The nanobody covered a patch on the putative transcriptional regulator PhnF, from Pseudomonadota, made up of an exposed β-strand, parts of the neighboring strands and the flanking helices. Every structure here, and every gain, loss or tie, was estimated by computation rather than measured.

Target sequence (possibly a single domain of the protein): MMTARRSNTANSLTPEKRNGALMWQQIANTLGTEIRDRNFSATGKLPGESELAERFGVKRHTLRQAVAALQVQGLVRVEPGRGTFVQNDLLNYPLSRRTRYGDNLRAQGLQPGKQLLTAMEIPAPEHVAEQLKIQSGAAVLMIQTLDEADDQPIGLATSYYPAARFNGLLERLGDGSQISDILRHFGVADFVRAKSCITTQMPSEETARLLKQSVLRPLLCVENLDVDMNGVPVKYGETLFCGDRVQLAVTSGENS

Starting nanobody: QVQLVESGGGLVQAGGSLRLSCAASGRTRRFVLMGWFRQAQGKEREFVATIILTIDSAYYTNSVKGRFTISRDDATNTVYLQMNSLKPEDTAIYYCAAAAYFLVIRPGDEDSYRYWGQGTQVTVSS

Modelled complex:
């Protein structure tokens, strides 16, 4: 039986056992290291809550705090009824002239998804008009999607298309057509990424909720300008990627 | 359930100012647009101003540009309409409206807005 007298939450204690606040941090750090060392790679899952609580000598509540911290860090994903899954590799997202979201994910063995959040026709914001090389205030079609890999959000994308060129695009989205197929209808069978600009930002509460991440974790903001084969802008977009789940990759030696 | 509640209406002399507020409450409040429409006696309801919440961009009907400013406070789920240099023709019931739907949306089209407040009277005396 453990001694009944112990200092609890007031002071730091020995590493083997401490107050509840310190214990969950130590457990999260230990599990985080084991995840990074790929100790769970055979199953891709953590042991169940009861097994972990027994291993660390704590109540389930303390163990759940540790797992919640790992989830905030992007190291695990809790699926109710199925368990806690390890996410010890960042999704690799190449930045290249011909980056295609779906093809890239499938090449990594992931199931791509896009959830249409909203689509509307608006007067172009000033910076959008500049990027698309259209008149200030000219109409654009704005499309926002939640981008997913294996049903997990990884990015929030906002894309702008010149309305004059793509008249009728929004109505086609309403009938369930894919954007790429719709672009072929408008004579854009191929396009390339003319530039990408990368910054960071902290998420708003709404963005964090949509991405299922903490407001305390940063986003990678990637701005992209896509042009047709004549160099004419077809899309300007901004994607807010979960910085704890996605890494951006550039391969040296790519030319043009 | 979602509720929109307007406040800040009243009587003001021409050239004066008012600030309207619209507070959104309810368990599910994921909106893409929040804005203002107005209806003068005997006229159809018309668009005044809206803010696209997902890109933080504001749009105005031409007759109010430069005089009215729409803004928001995410902490309180509140949208404001600051109305300056008021004219008698601004006299109307002002309605707060919101859209949470992803179908084809045109921010100046009232049919794009599913949620409506009860309205607040603004009267501008000459």
């Amino acid at each position: 039986m453990m001694t009944a007298r112990r200092s609890n939450t007031a002071n730091s204690l020995t590493p083997e056992k401490r107050n509840g606040a310190l214990m969950w941090q130590q457990i999260a750090n230990t599990l985080g290291t084991e995840i990074r060392d790929r100790n769970f790679s055979a199953t891709g899952k953590l042991p169940g809550e009861s097994e972990l609580a027994e291993r660390f000598g704590v109540k389930r509540h303390t163990l759940r705090q540790a797992v919640a911290a790992l989830q905030v860090q992007g190291l695990v994903r809790v699926e109710p009824g199925r368990g806690t899954f390890v996410q010890n590799d960042l999704l690799n997202y190449p930045l290249s002239r011909r980056t295609r979201y779906g093809d890239n994910l499938r090449a990594q063995g992931l199931q791509p998804g896009k959830q249409l959040l909203t689509a509307m026709e608006i007067p172009a914001p000033e910076h959008v008009a500049e990027q698309l090389k259209i008149q200030s205030g000219a109409a654009v079609l704005m499309i926002q999607t939640l981008d997913e890999a294996d049903d997990q959000p990884i990015g929030l994308a906002t894309s702008y298309y010149p309305a004059a060129r793509f008249n009728g695009l929004l109505e086609r989205l309403g009938d369930g057509s894919q954007i790429s197929d719709i672009l072929r209808h408008f004579g854009v069978a191929d396009f390339v990424r003319a530039k990408s600009c990368i910054t960071t930002q902290m998420p708003s509460e709404e963005t964090a909720r949509l991405l299922k991440q903490s407001v305390l974790r940063p986003l990678l903001c990637v701005e992209n300008l896509d042009v047709d084969m004549n160099g004419v802008p077809v899309k300007y977009g901004e994607t807010l990627f979960c910085g704890d789940r996605v890494q951006l990759a550039v391969t040296s030696g790519e030319n043009s | 359930q979602v509720q929109l509640v307007e406040s800040g209406g009243g009587l003001v002399q021409a050239g004066g100012s008012l600030r309207l507020s619209c507070a959104a409450s309810g368990r599910t409040r994921r909106f893409v647009l929040m804005g203002w429409f107005r209806q003068a006696q005997g006229k159809e309801r018309e668009f005044v101003a809206t803010i696209i919440l997902t890109i933080d961009s504001a749009y105005y009907t031409n007759s109010v540009k430069g005089r009215f400013t729409i803004s928001r406070d995410d902490a309180t789920n509140t949208v404001y309409l600051q109305m300056n240099s008021l004219k008698p023709e601004d006299t109307a019931i002002y309605y707060c409206a919101a859209a949470a739907y992803f179908l084809v949306i045109r921010p100046g089209d009232e049919d794009s807005y599913r949620y409506w407040g009860q309205g607040t009277q603004v009267t501008v005396s000459s």

Residues are numbered sequentially along each chain, with no antibody scheme. At the outset, the binder's CDR3 ran along the target strand, with I105 making backbone hydrogen bonds to the target's A119 and E121. CDR2 covered the target's M120, I122, P123, M142 and Q144. Each mutant was built from and compared with the parent sequence, meaning the best design up to that point. All swaps were in the binder.

T54L/F102V was computed to be neutral. In CDR2, leucine gave up threonine's hydrogen bond to the target's Q144 but reached further, touching L156, E206 and L210 as well. In CDR3, valine lost the ring's contact with the target's L116 and T118 and made a backbone hydrogen bond to T118. The binder's L103 gained a backbone bond to the target's A119, while its I105 and R106 lost their bonds to the target's E121. Gains and losses may have cancelled, and the parent sequence stayed.

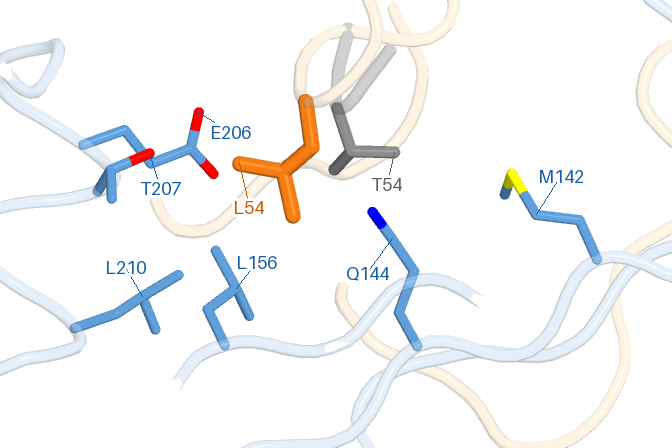
T54L near the target's Q144, L156, E206 and L210, with the old side chain gray, the new one orange and target residues blue. Throughout, dashed lines are the polar contacts of just the one model drawn; a bond that most other predictions lack is treated as absent in the text.

F31K/T54N/F102L was expected to be a weaker binder and was dropped. Position 31, in CDR1, had no lasting target contact with either residue. Asparagine at 54 kept the hydrogen bond to the target's Q144 and added one to T118, but leucine at 102 no longer rested on L116 and T118. That lost packing was a plausible cause, though no swap was tested alone.

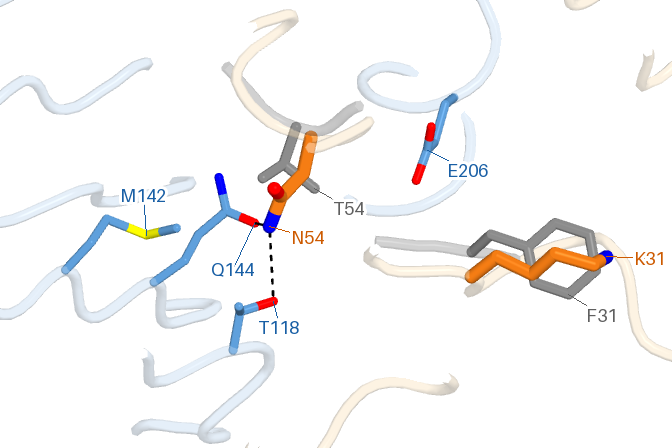
T54N and F31K, with the target's T118, M142, Q144 and E206.

R30G/L53F was computed to be favorable and became the parent sequence. In CDR1, R30 had only grazed the target's E206, and glycine only grazed R209. Position 53, in CDR2, made no steady contact before or after. The binder's I52 lost touch with the target's I122, and its R29 came near the like-charged target R209, so the contacts did not explain the gain.

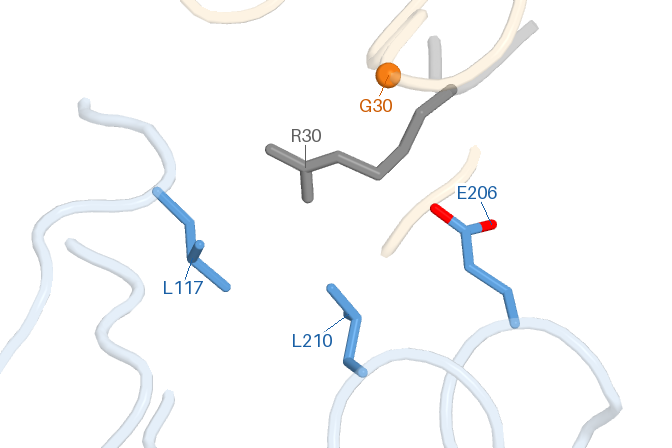
R30G beside the target's L117, E206 and L210.

I105Y was computed to be unfavorable and was not kept. Tyrosine in this CDR3 position still lay against the target's M120 and added a hydrogen bond to T118, but the backbone bond to E121 disappeared, leaving the one to A119. The binder's V32 also left the target's M120. Fitting the larger ring may have loosened the strand pairing in this sequence.

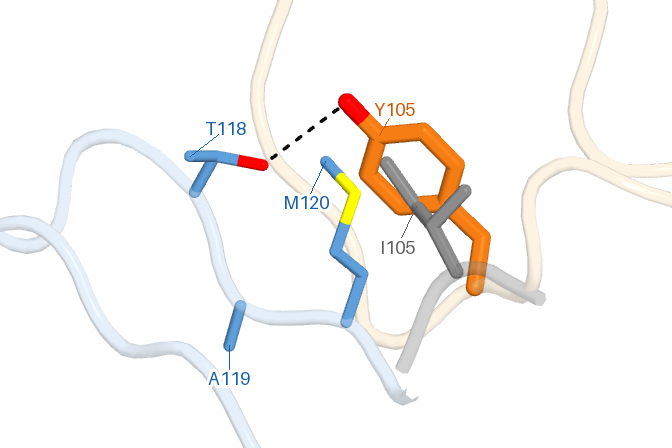
I105Y with the target's T118, A119 and M120.

V104I was expected to be a stronger binder and was carried forward. Both side chains at this CDR3 position rested on the target's helical L170, and the binder's F102 gained contact with the target's Q115. Isoleucine keeps valine's strand-friendly branching and adds a carbon, which probably filled the nonpolar space a little more fully.

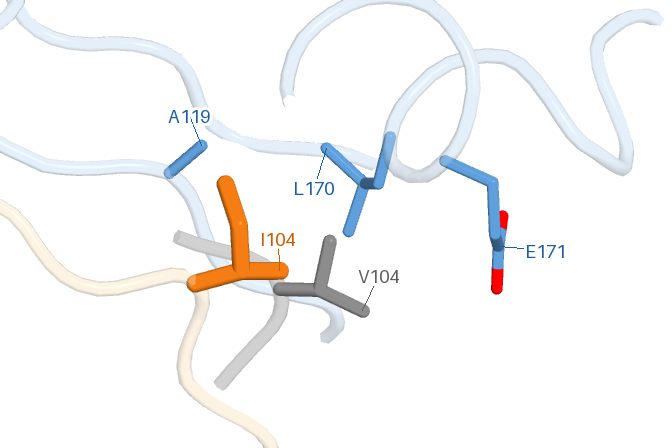
V104I next to the target's A119, L170 and E171.

P107T was computed to be unfavorable and was discarded. The CDR3 proline had sat against the target's I122, whereas threonine only brushed M120, E121 and I122, and the binder's V32 again left the target's M120. Proline's rigid, nonpolar ring probably both shaped the loop and suited this hydrophobic surface.

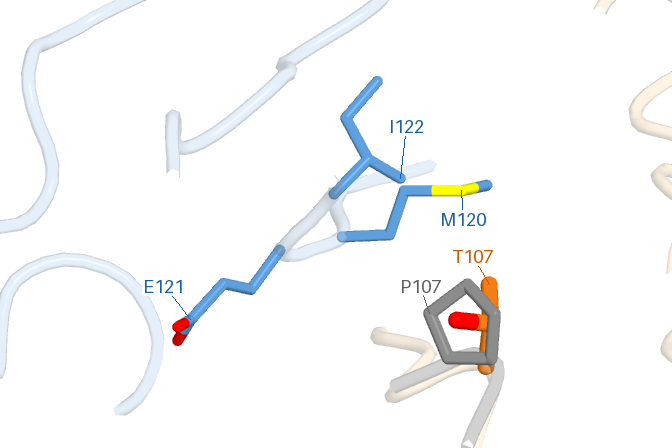
P107T over the target's M120, E121 and I122.

F102V/L103I was expected to be a weaker binder, leaving the parent sequence unchanged. By now the binder's F102 lay against the target's Q115 and L117 and shared a backbone hydrogen bond with L117. Valine kept only faint contact with that strand. Isoleucine at 103 met the target's L116, where leucine had merely skimmed the strand, but this apparently did not make up for the loss.

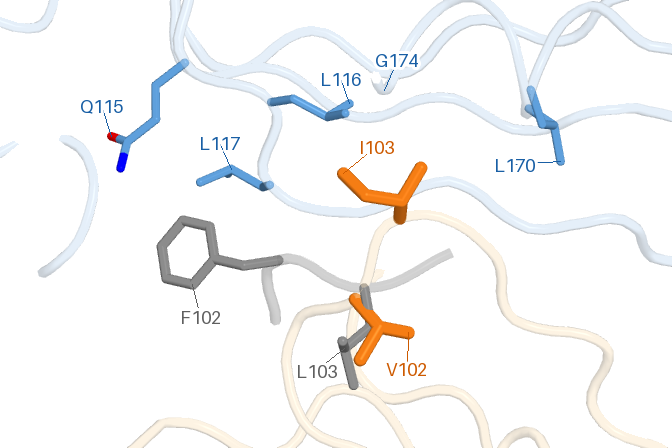
F102V and L103I with the target's Q115, L116, L117, L170 and G174.

S57E/F102G was computed to be favorable and became the parent sequence. In CDR2, serine had made no steady contact, while the longer glutamate reached the target's P125. Glycine at 102 gave up the ring's packing yet retained the backbone bond to the target's L117. This suggested that the main chain mattered more there than the side chain, although either swap could have supplied the gain.

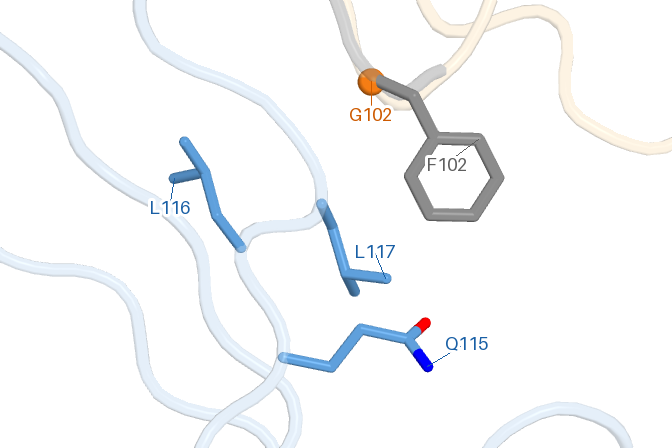
F102G alongside the target's Q115, L116 and L117.

R29W/I52T was computed to be unfavorable and was set aside. Tryptophan in CDR1 kept contact with the target's R209 and removed the clash of like charges, and the binder's L103 gained a backbone bond to the target's A119. In CDR2, however, the smaller, polar threonine lost isoleucine's hold on the target's M120 and I122. Uncovering that hydrophobic surface was the likelier cost.

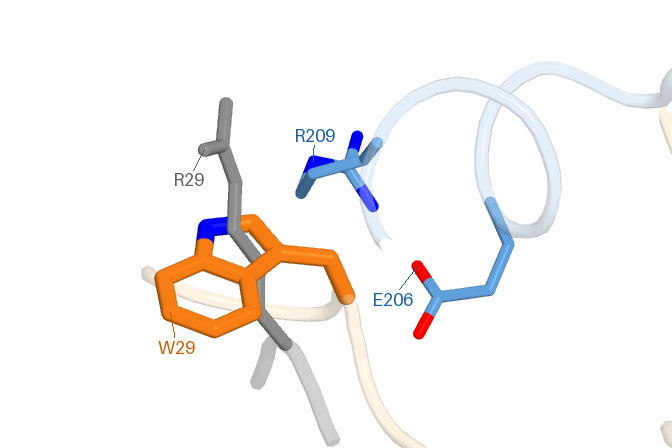
R29W near the target's E206 and R209.

R29W/T54Y/R106Y was computed to be neutral, so the parent sequence stood. Tryptophan again lay against the target's R209. Tyrosine at 54 traded the hydrogen bond to the target's Q144 for one to E238, plus packing against L156 and T158. In CDR3, tyrosine at 106 touched the target's E121 and L170 but forfeited arginine's salt bridges to E121 and E171. The binder's G30 gained a backbone bond to the target's E206, and its V32 left the target's M120. The new contacts may simply have offset the lost ones.

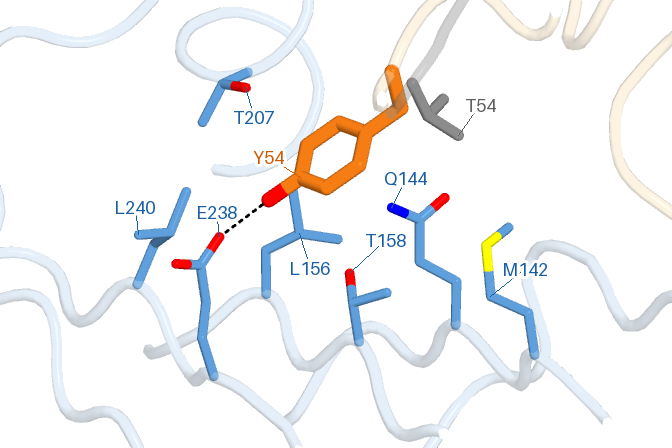
T54Y among the target's Q144, L156, T158 and E238.

I55F/G102K was expected to be a much weaker binder and was dropped. Phenylalanine in CDR2 kept isoleucine's contact with the target's M142 and added T158, and the binder's L103 reached the target's G174. Lysine at 102, though, lost the backbone bond to the target's L117 and hardly met the strand. Disturbed pairing or crowding by the ring could each have contributed.

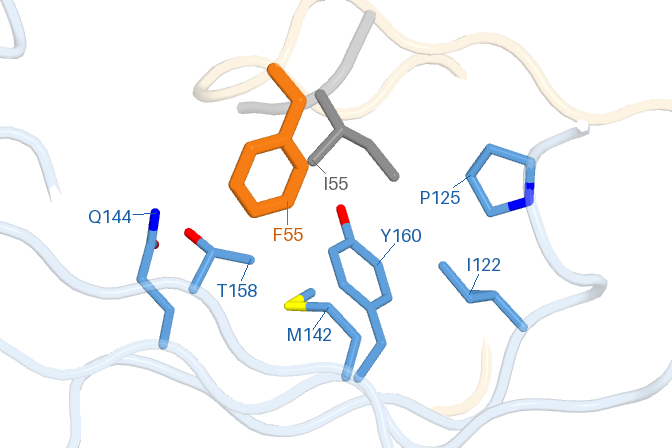
I55F with the target's M142, Q144, T158 and Y160.

I55Y/G102M was computed to be strongly unfavorable and was also dropped. The parent sequence had I55 on the target's M142 and G102 bonded to the target's L117, but the mutant could not be placed reliably, so its contacts were unknown. Enlarging both positions together may have been more than the interface could accommodate.

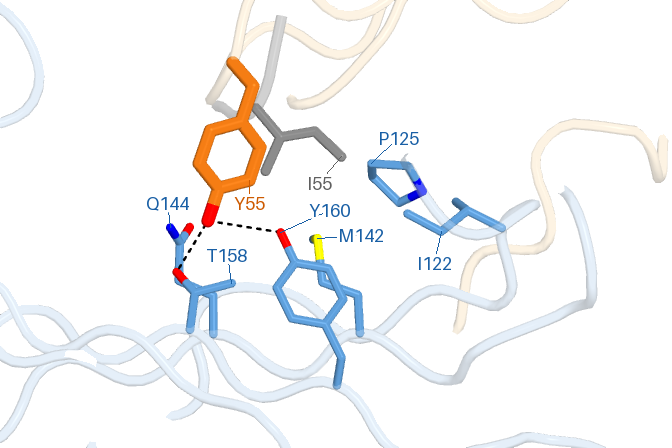
I55Y with the target's I122, P125, M142 and Y160.

G102T/P107E was expected to be a far weaker binder and was not kept. Threonine retained the backbone bond to the target's L117 and added bonding to T118, and the binder's L103 bonded to the target's A119. Glutamate at 107 lost proline's packing against the target's I122 and brought a negative charge near E121. The binder's I105 lost its backbone bond to the target's E121, and its V32 left the target's M120. As with P107T, removing the proline probably hurt, though G102T may have shared the cost.

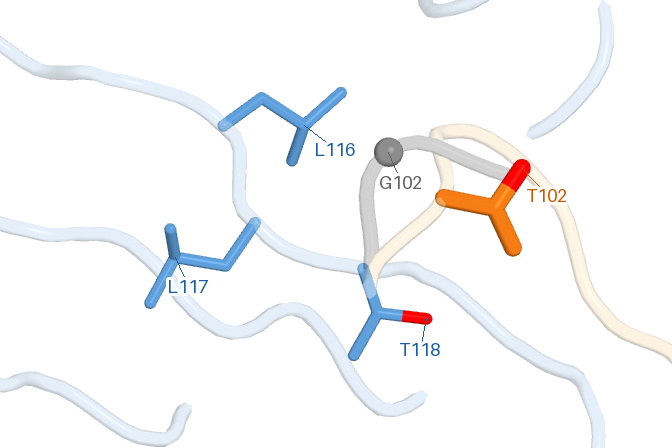
G102T beside the target's L116, L117 and T118.

I105Y/G108D/R114K was computed to be favorable and became the parent sequence. Positions 108 and 114, both in CDR3, had no steady target contact before or after. This time Y105 kept the backbone bonds to the target's A119 and E121 and lay against L170, while the binder's I104 moved from L170 to M120, so the two exchanged partners. The binder's L103 settled on the target's A119 and L173, although V32 left the target's M120 and R106 lost its salt bridge to the target's E171. Since I105Y alone had been unfavorable earlier, this arrangement presumably depended on the accompanying swaps or on those inherited in between.

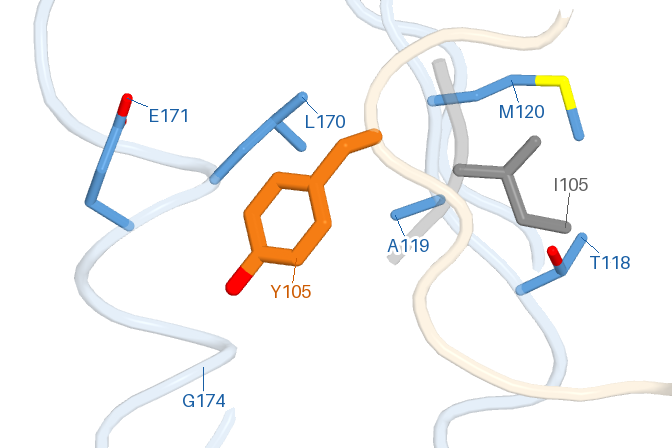
I105Y with the target's A119, M120, L170 and E171.

The best design overall carried R30G/L53F/S57E/F102G/V104I/I105Y/G108D/R114K. It was expected to be a far stronger binder than the starting nanobody, and its interface was modelled with confidence.

Final nanobody: QVQLVESGGGLVQAGGSLRLSCAASGRTRGFVLMGWFRQAQGKEREFVATIIFTIDEAYYTNSVKGRFTISRDDATNTVYLQMNSLKPEDTAIYYCAAAAYGLIYRPDDEDSYKYWGQGTQVTVSS

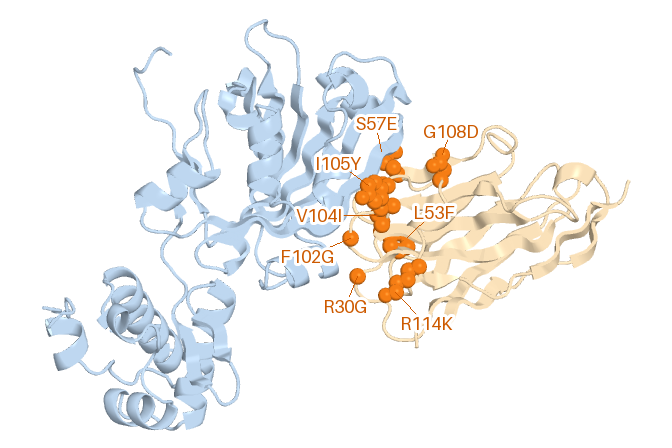
The whole final complex, with the target pale blue, the binder pale orange and the side chains that differ from the start as orange spheres.

Against this target, the predictions favored a CDR3 paired backbone to backbone with the strand from L117 to E121, through the binder's G102, I104 and Y105. They favored hydrophobic side chains around that pairing: the binder's I52, I104 and P107 on the target's M120, its L103 on the target's L173, and its Y105 on the target's L170 where the pairing survived. The binder's R106 supplied a positive charge for the target's E121, and its Y101 a hydrogen bond to the target's E206. In CDR2, I55 covered the target's M142, E57 reached P125, and Y59 lay on I122 and P123. The binder's T54 bonded to the target's Q144, though leucine and tyrosine appeared there in neutral mutants. The predictions argued against replacing the binder's P107 with a polar residue and, less certainly because the swaps came in combination, against threonine at 52, aromatic rings at 55 and putting a side chain back on G102.